Antibody replacements against a BON domain protein

The target is a BON domain protein from Novipirellula: MNQHKPTKQADSLKTRVETSLHRHGLDVIAATDLGDRTIELSGLIDSVNDFAFAVAIARTVPGVARVVYRRERN

The starting antibody Fv, with heavy (HC) and light (LC) chains each numbered sequentially: VH: QVQLQQSGAELVRPGTSVKVSCKASGYTFTNYEMQWIKQRPGQGLEWIGVIAPFTGYTDYNANFKGKATLTADKSSSIVYMQLSSLTSDDSAVYFCARRASYNSLGLGYWGQGTTLTVSS VL: DVVMTQTPLSLPVSLGDQASISCSSSQSLVDIFGITFLHWYLQKPGQSPKLLIYKASNRASGVPDRFSGSGSGTYFTLKISRVEAEDLGVYFCSQSVQSPITFGGGTKLEIK

Co-folded model of the target and the binder:
């Protein structure tokens, strides 16, 4: 009995952000919930414009107050 | 050229499980997510879910939660769909599909389909 | 879930006719970035669906220019300016604005 557990993944901030990113075709960007309504974006990003778009998408998700990023190179 | 080659037709008994494969070639497997779609005979299309091999992201149609499980093997470039507790309602053709390009958002590449027959 | 409603269910035509298929959605398919998440597919008998139009009005690679898509918000139209034998089959609209992805019920384009 998990009466207090939220619906799995559909309710987590990470999941909501990743769902929105993938809906827009950003399949190689992951979100990490840092707490305090802060989301960190990471992944293989070939273009500054794609990264800026990913940040804009994340900021539209209810519950996100701040977005930070960590750039990685493959 | 992008190709999605699905495993062959399956004839199975009710209450069992089946695993359908979709082997991808002609592109970098981890750059795109893979969708799964069900089509019952003479009927429309129903989305099952999606898996993104790079991030591990999955999402499922509520109608298939507990029915379908999507996994990916990055080393072989194969996505698997397992269907459990099979009933006659699961008899259908199942397609894997990928977006046409990064920003098209439409499903431009489809596997040939895998026919599943659940027979008592 | 976003409900996609297609009309007509069946569309009998003569070769060379213009054809028009409508699709409506229970919610707007346009997001705050102005992207329209509406796509059109053709499925010929015994084949996998083929993408015709993405994002309401963009023809997929290799799709002839007699196919055109239009509309916005909740109402969309696919037009075929001169129907050819290779165009026969079932047409589906689909939305990808939110999960689950949903499809219209299909429109069968067939010879009178």
């Amino acid at each position: 009995m998990n009466q207090h557990k939220p619906t799995k993944q559909a309710d987590s901030l990470k999941t909501r952000v990743e769902t929105s990113l993938h809906r827009h075709g950003l399949d190689v960007i992951a979100a990490t919930d840092l707490g305090d309504r802060t989301i960190e974006l990471s992944g293989l990003i070939d273009s500054v414009n794609d990264f800026a778009f990913a940040v804009a998408i994340a900021r539209t998700v209810p519950g996100v107050a701040r977005v930070v990023y960590r750039r990685e190179r493959n | 050229q992008v190709q999605l080659q699905q495993s062959g037709a399956e004839l199975v008994r009710p209450g069992t499980s089946v695993k359908v494969s979709c082997k991808a070639s002609g592109y970098t497997f981890t750059n795109y997510e893979m969708q799964w779609i069900k089509q019952r005979p003479g009927q429309g299309l129903e989305w099952i879910g999606v898996i993104a091999p790079f991030t591990g992201y999955t999402d499922y149609n509520a109608n298939f939660k507990g029915k379908a499980t999507l996994t990916a093997d990055k080393s072989s470039s194969i996505v698997y769909m397992q269907l459990s507790s099979l009933t006659s309602d699961d008899s259908a053709v199942y397609f894997c599909a990928r977006r046409a390009s990064y920003n098209s958002l439409g499903l431009g590449y489809w596997g040939q389909g895998t026919t599943l027959t659940v027979s008592s | 879930d976003v409900v996609m409603t297609q009309t007509p269910l069946s569309l009998p035509v003569s070769l060379g006719d213009q054809a028009s298929i409508s699709c409506s959605s229970s919610q707007s398919l346009v997001d705050i970035f102005g992207i329209t998440f509406l796509h059109w597919y053709l499925q010929k008998p015994g084949q996998s669906p083929k993408l015709l139009i993405y994002k309401a009005s963009n023809r997929a690679s290799g799709v002839p220019d007699r196919f055109s898509g239009s509309g916005s918000g909740t109402y969309f139209t696919l037009k075929i300016s001169r129907v050819e034998a290779e165009d026969l089959g079932v047409y589906f609209c689909s939305q990808s604005v939110q999960s689950p992805i949903t499809f219209g019920g299909g429109t069968k384009l067939e010879i009178k």

Every structure and effect on binding described here comes from computation, not experiment.

Is LC I35F an upgrade? No, it is predicted to be a large downgrade. LC Ile35, in CDR-L1, only grazes target His24 and Phe53, and with phenylalanine the complex cannot be modelled reliably. The rigid ring may be too bulky here, though such light contacts explain little. The starting design remains the running best.

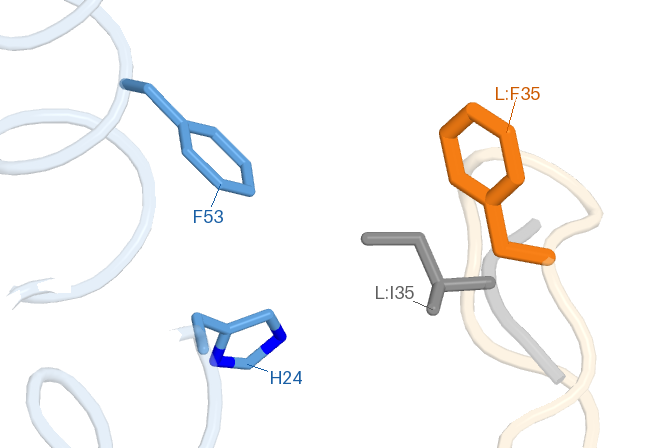
LC I35F overlaid on the earlier pose, with the old side chain gray, the new one orange, and target His24 and Phe53 blue. Only one of the repeated predictions is pictured each time, with dashes for its possible hydrogen bonds; the text goes by what most predictions agree on, which may be fewer bonds.

Would HC Y32R help or hurt the interaction? It is predicted to help, and this mutant becomes the running best. Both side chains only brush target Asp27 from CDR-H1, but arginine's positive charge may complement that acid at a distance. Meanwhile, HC Arg99 leaves target Gly25 and hydrogen-bonds to the backbone of target His22 instead.

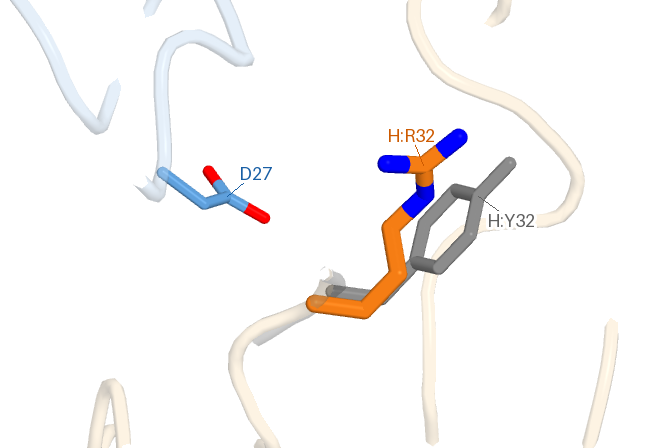
HC Y32R beside target Asp27.

Does LC D31S make this antibody a better binder? No, a far worse one is predicted. LC Asp31 in CDR-L1 hydrogen-bonds to target His24, and the serine mutant has no dependable placement on the target. Shorter and uncharged, serine probably cannot sustain that bond.

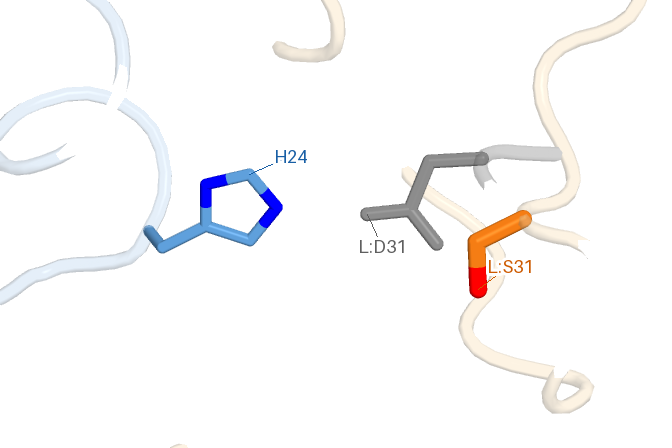
LC D31S overlaid on the earlier pose, beside target His24.

Is binding worse or better with HC F54L and LC D31N? Much worse, by prediction. HC Phe54 in CDR-H2 rests against target Val28 and Leu44, while LC Asp31 bonds to target His24. The replacements remove an aromatic ring and a negative charge, and the binding arrangement becomes uncertain. Either loss could be responsible.

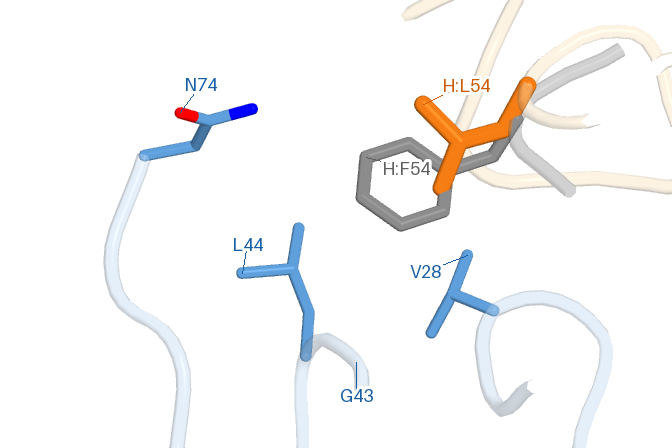
HC F54L overlaid on the earlier pose, near target Val28, Gly43 and Leu44.

Is HC R99G with LC D31E an upgrade? No, it computes as a steep downgrade. HC Arg99 in CDR-H3 forms a salt bridge with target Asp27 and bonds to the backbone of target His22, using a side chain that glycine lacks. Glutamate keeps the charge at LC 31 but may overreach target His24. No trustworthy structure emerges, and the two effects cannot be separated.

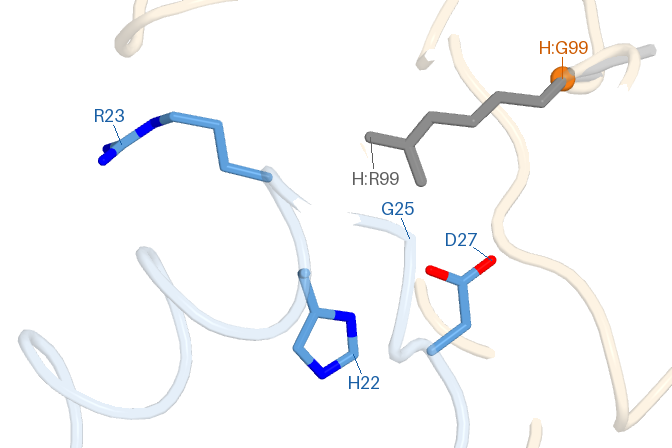
HC R99G overlaid on the earlier pose, near target His22, Arg23, Gly25 and Asp27.

Would HC E33L with HC T55S help or hurt? The pair is expected to hurt. In CDR-H1, leucine keeps HC Glu33's backbone bond to target Asp27 and removes a like charge beside it, but trades a hydrogen bond to target His22 for simple packing. In CDR-H2, serine gives up HC Thr55's contacts with target Val28, Ile29 and Ala30. Any relief of repulsion apparently fails to cover the losses.

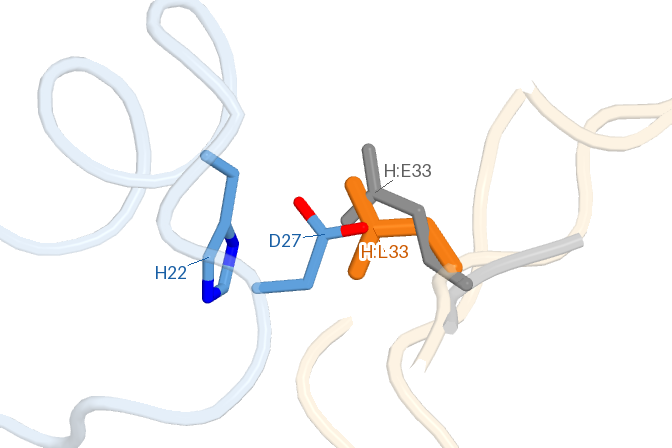
HC E33L beside target His22 and Asp27.

Do HC Y57T and LC Q98N make a better binder? No, the modelled binding is worse. HC Tyr57 in CDR-H2 lies along target helix residues Glu18, Thr19 and His22, hydrogen-bonding to Thr19, whereas threonine scarcely reaches Glu18. LC 98 in CDR-L3 skims target Arg23 either way. Losing the ring is the likelier cause, though it is not tested alone.

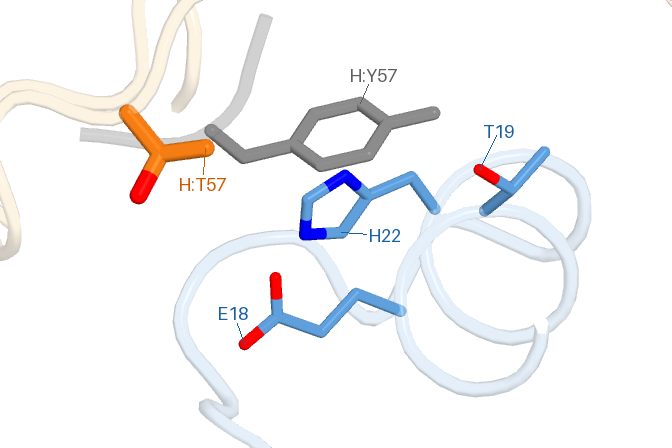
HC Y57T beside target Glu18, Thr19 and His22.

Is binding worse or better with LC F37E? Far worse, according to the prediction. LC Phe37 in CDR-L1 presses against target Arg23 and His24, and the mutant finds no convincing fit. An acid might seem a natural partner for arginine, but this spot appears to need a broad nonpolar face, and burying a charge is costly.

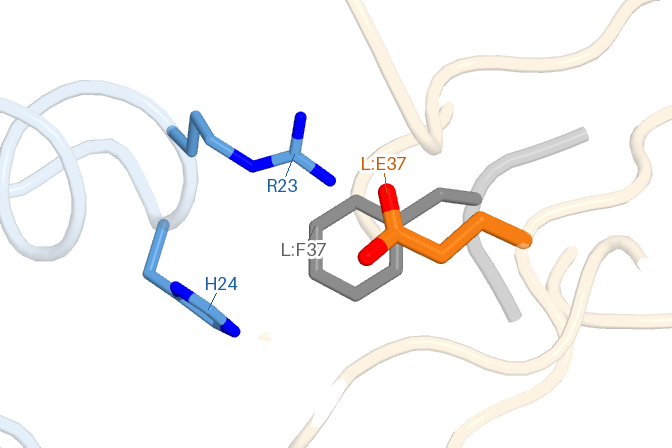
LC F37E overlaid on the earlier pose, near target Arg23 and His24.

Is LC F33Y an upgrade? No, a predicted downgrade. LC Phe33 in CDR-L1 nestles against target Phe53, Ala56, Ile57 and Thr60. Tyrosine gains a hydrogen bond to Thr60, but its packing shrinks to Phe53 and Ile57. This largely hydrophobic helix surface seems to prefer a ring without a hydroxyl.

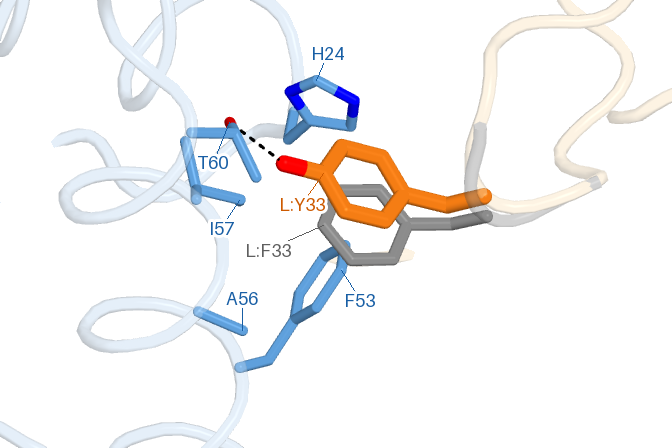
LC F33Y among target Phe53, Ala56, Ile57 and Thr60.

Would HC Y57F with LC I101T help or hurt? Help, the calculation says, and both enter the running best. HC Phe57 still covers target Glu18, Thr19 and His22, although the bond to Thr19 is gone. In CDR-L3, LC Thr101 hydrogen-bonds to target Arg23, where isoleucine made no lasting contact. That arginine also gains bonds to the backbones of LC Ser96 and Gln98 while leaving LC Val97 and Phe37. The polar network plausibly explains the gain, but neither replacement is isolated.

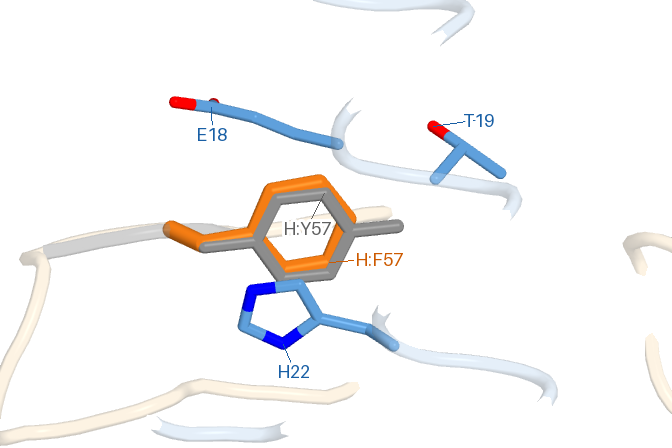
HC Y57F beside target Glu18, Thr19 and His22.

Do HC F57L and LC S99K make a better binder? No, a much worse one is expected. Leucine keeps target Thr19 and His22 but loses Glu18, and lysine in CDR-L3 loses serine's faint touch on target Arg23. HC Phe54 also slips off target Leu44. A smaller side chain may unsettle CDR-H2, or the added positive charge may be unwelcome near target Arg23.

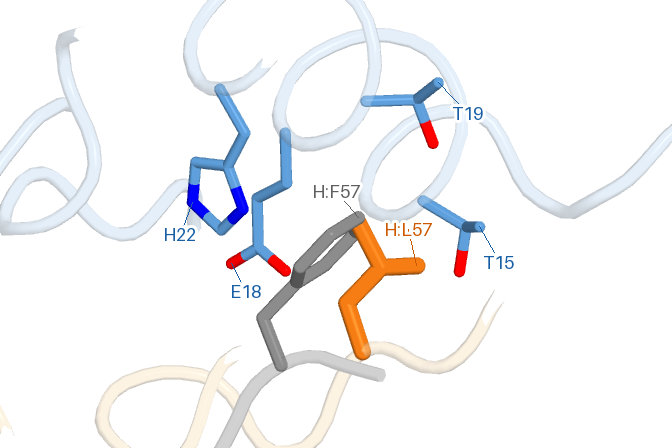
HC F57L beside target Thr15, Glu18, Thr19 and His22.

Is binding worse or better with HC A52P and HC F57L? Predicted binding is far worse. Proline in CDR-H2 sits against target His22, which alanine hardly reached, while leucine loses the ring's contact with target Thr19. HC Glu33 no longer bonds to target His22, and HC Phe54 again leaves target Leu44. Leucine at HC 57 now looks suspect, though proline could also distort the loop.

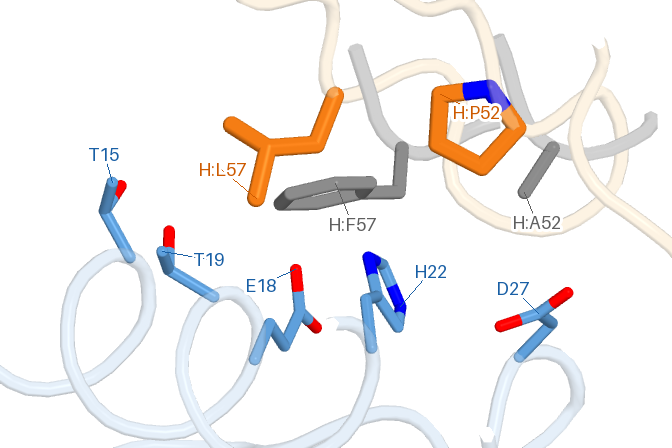
HC F57L and HC A52P near target Glu18, Thr19, His22 and Asp27.

Is HC E33D with HC T55S an upgrade? Yes, a computed upgrade, and the running best takes both. Aspartate keeps the hydrogen bond to target His22 and now packs against it too, while both the backbone bond to target Asp27 and the closeness of like charges persist. Serine again sheds threonine's contacts, and HC Phe54 gains target Gly43. Since HC T55S also accompanied HC E33L, the contrast suggests that a short hydrogen-bonding side chain suits HC 33, although the backgrounds differ.

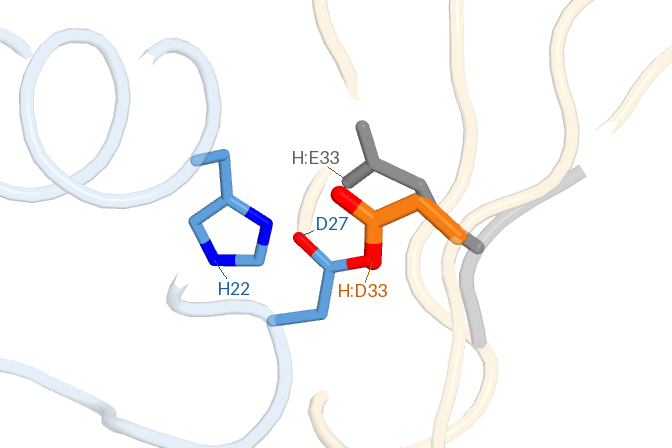
HC E33D beside target His22 and Asp27.

Would HC D33L with LC S96A help or hurt? They are predicted to hurt badly. Leucine still touches target His22 and Asp27 but loses the hydrogen bond to His22. Alanine loses LC Ser96's backbone bond to target Arg23, and LC Gln98 and Thr101 release that arginine as it returns to LC Val97 and Phe37. Disruption at either polar site could contribute.

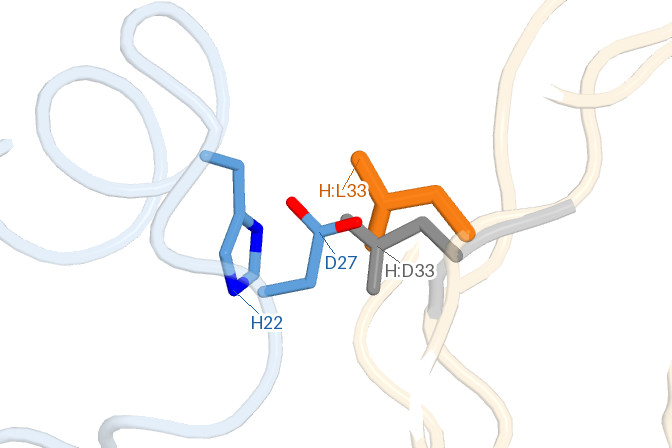
HC D33L beside target His22 and Asp27.

Do LC F37N and LC T101I make a better binder? No, a far worse one in the model. Asparagine loses the ring's packing against target His24, and isoleucine cannot supply threonine's bond to target Arg23. The bonds from LC Asp31 to target His24 and LC Ser96 to target Arg23 also vanish, suggesting that these contacts support one another.

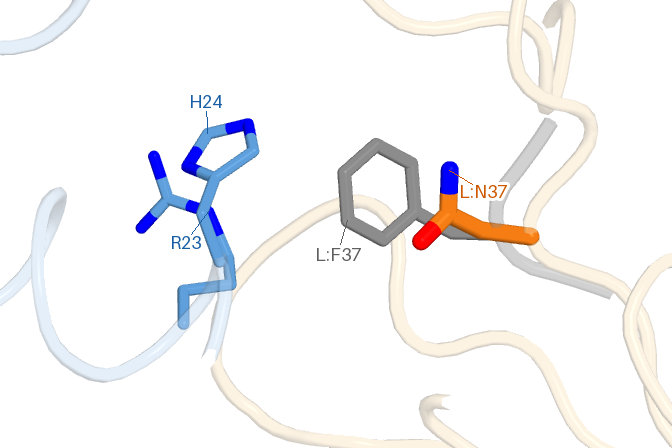
LC F37N beside target Arg23 and His24.

The overall best carries HC Y32R, E33D, T55S and Y57F, plus LC I101T. It is predicted to bind far better than the start, with a confidently modelled interface.

Its sequence: VH: QVQLQQSGAELVRPGTSVKVSCKASGYTFTNRDMQWIKQRPGQGLEWIGVIAPFSGFTDYNANFKGKATLTADKSSSIVYMQLSSLTSDDSAVYFCARRASYNSLGLGYWGQGTTLTVSS VL: DVVMTQTPLSLPVSLGDQASISCSSSQSLVDIFGITFLHWYLQKPGQSPKLLIYKASNRASGVPDRFSGSGSGTYFTLKISRVEAEDLGVYFCSQSVQSPTTFGGGTKLEIK

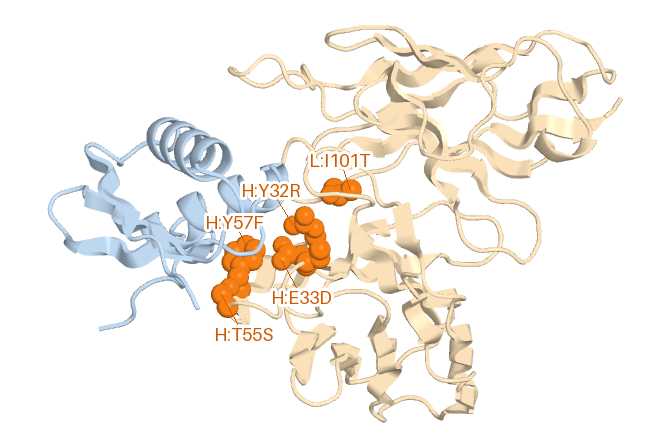
The final complex, with the target pale blue, the binder pale orange and the replaced side chains as orange spheres.

Against this target, the predictions favor aromatic packing around a polar center. Phenylalanine suits HC 57 along target Glu18, Thr19 and His22, LC 37 against target His24, and LC 33 on the target helix from Phe53 to Thr60. It probably also suits HC 54 beside target Val28 and Leu44.

At the center, they favor aspartate at HC 33 for target His22 and at LC 31 for target His24, arginine at HC 99 and HC 32 near target Asp27, and LC Thr101 with the CDR-L3 backbone around target Arg23. They argue against a bulky ring at LC 35, a hydroxyl on the ring at LC 33, serine at LC 31 and polar side chains at LC 37. On evidence from paired replacements only, they also discourage leucine at HC 33 and losing the ring at HC 57.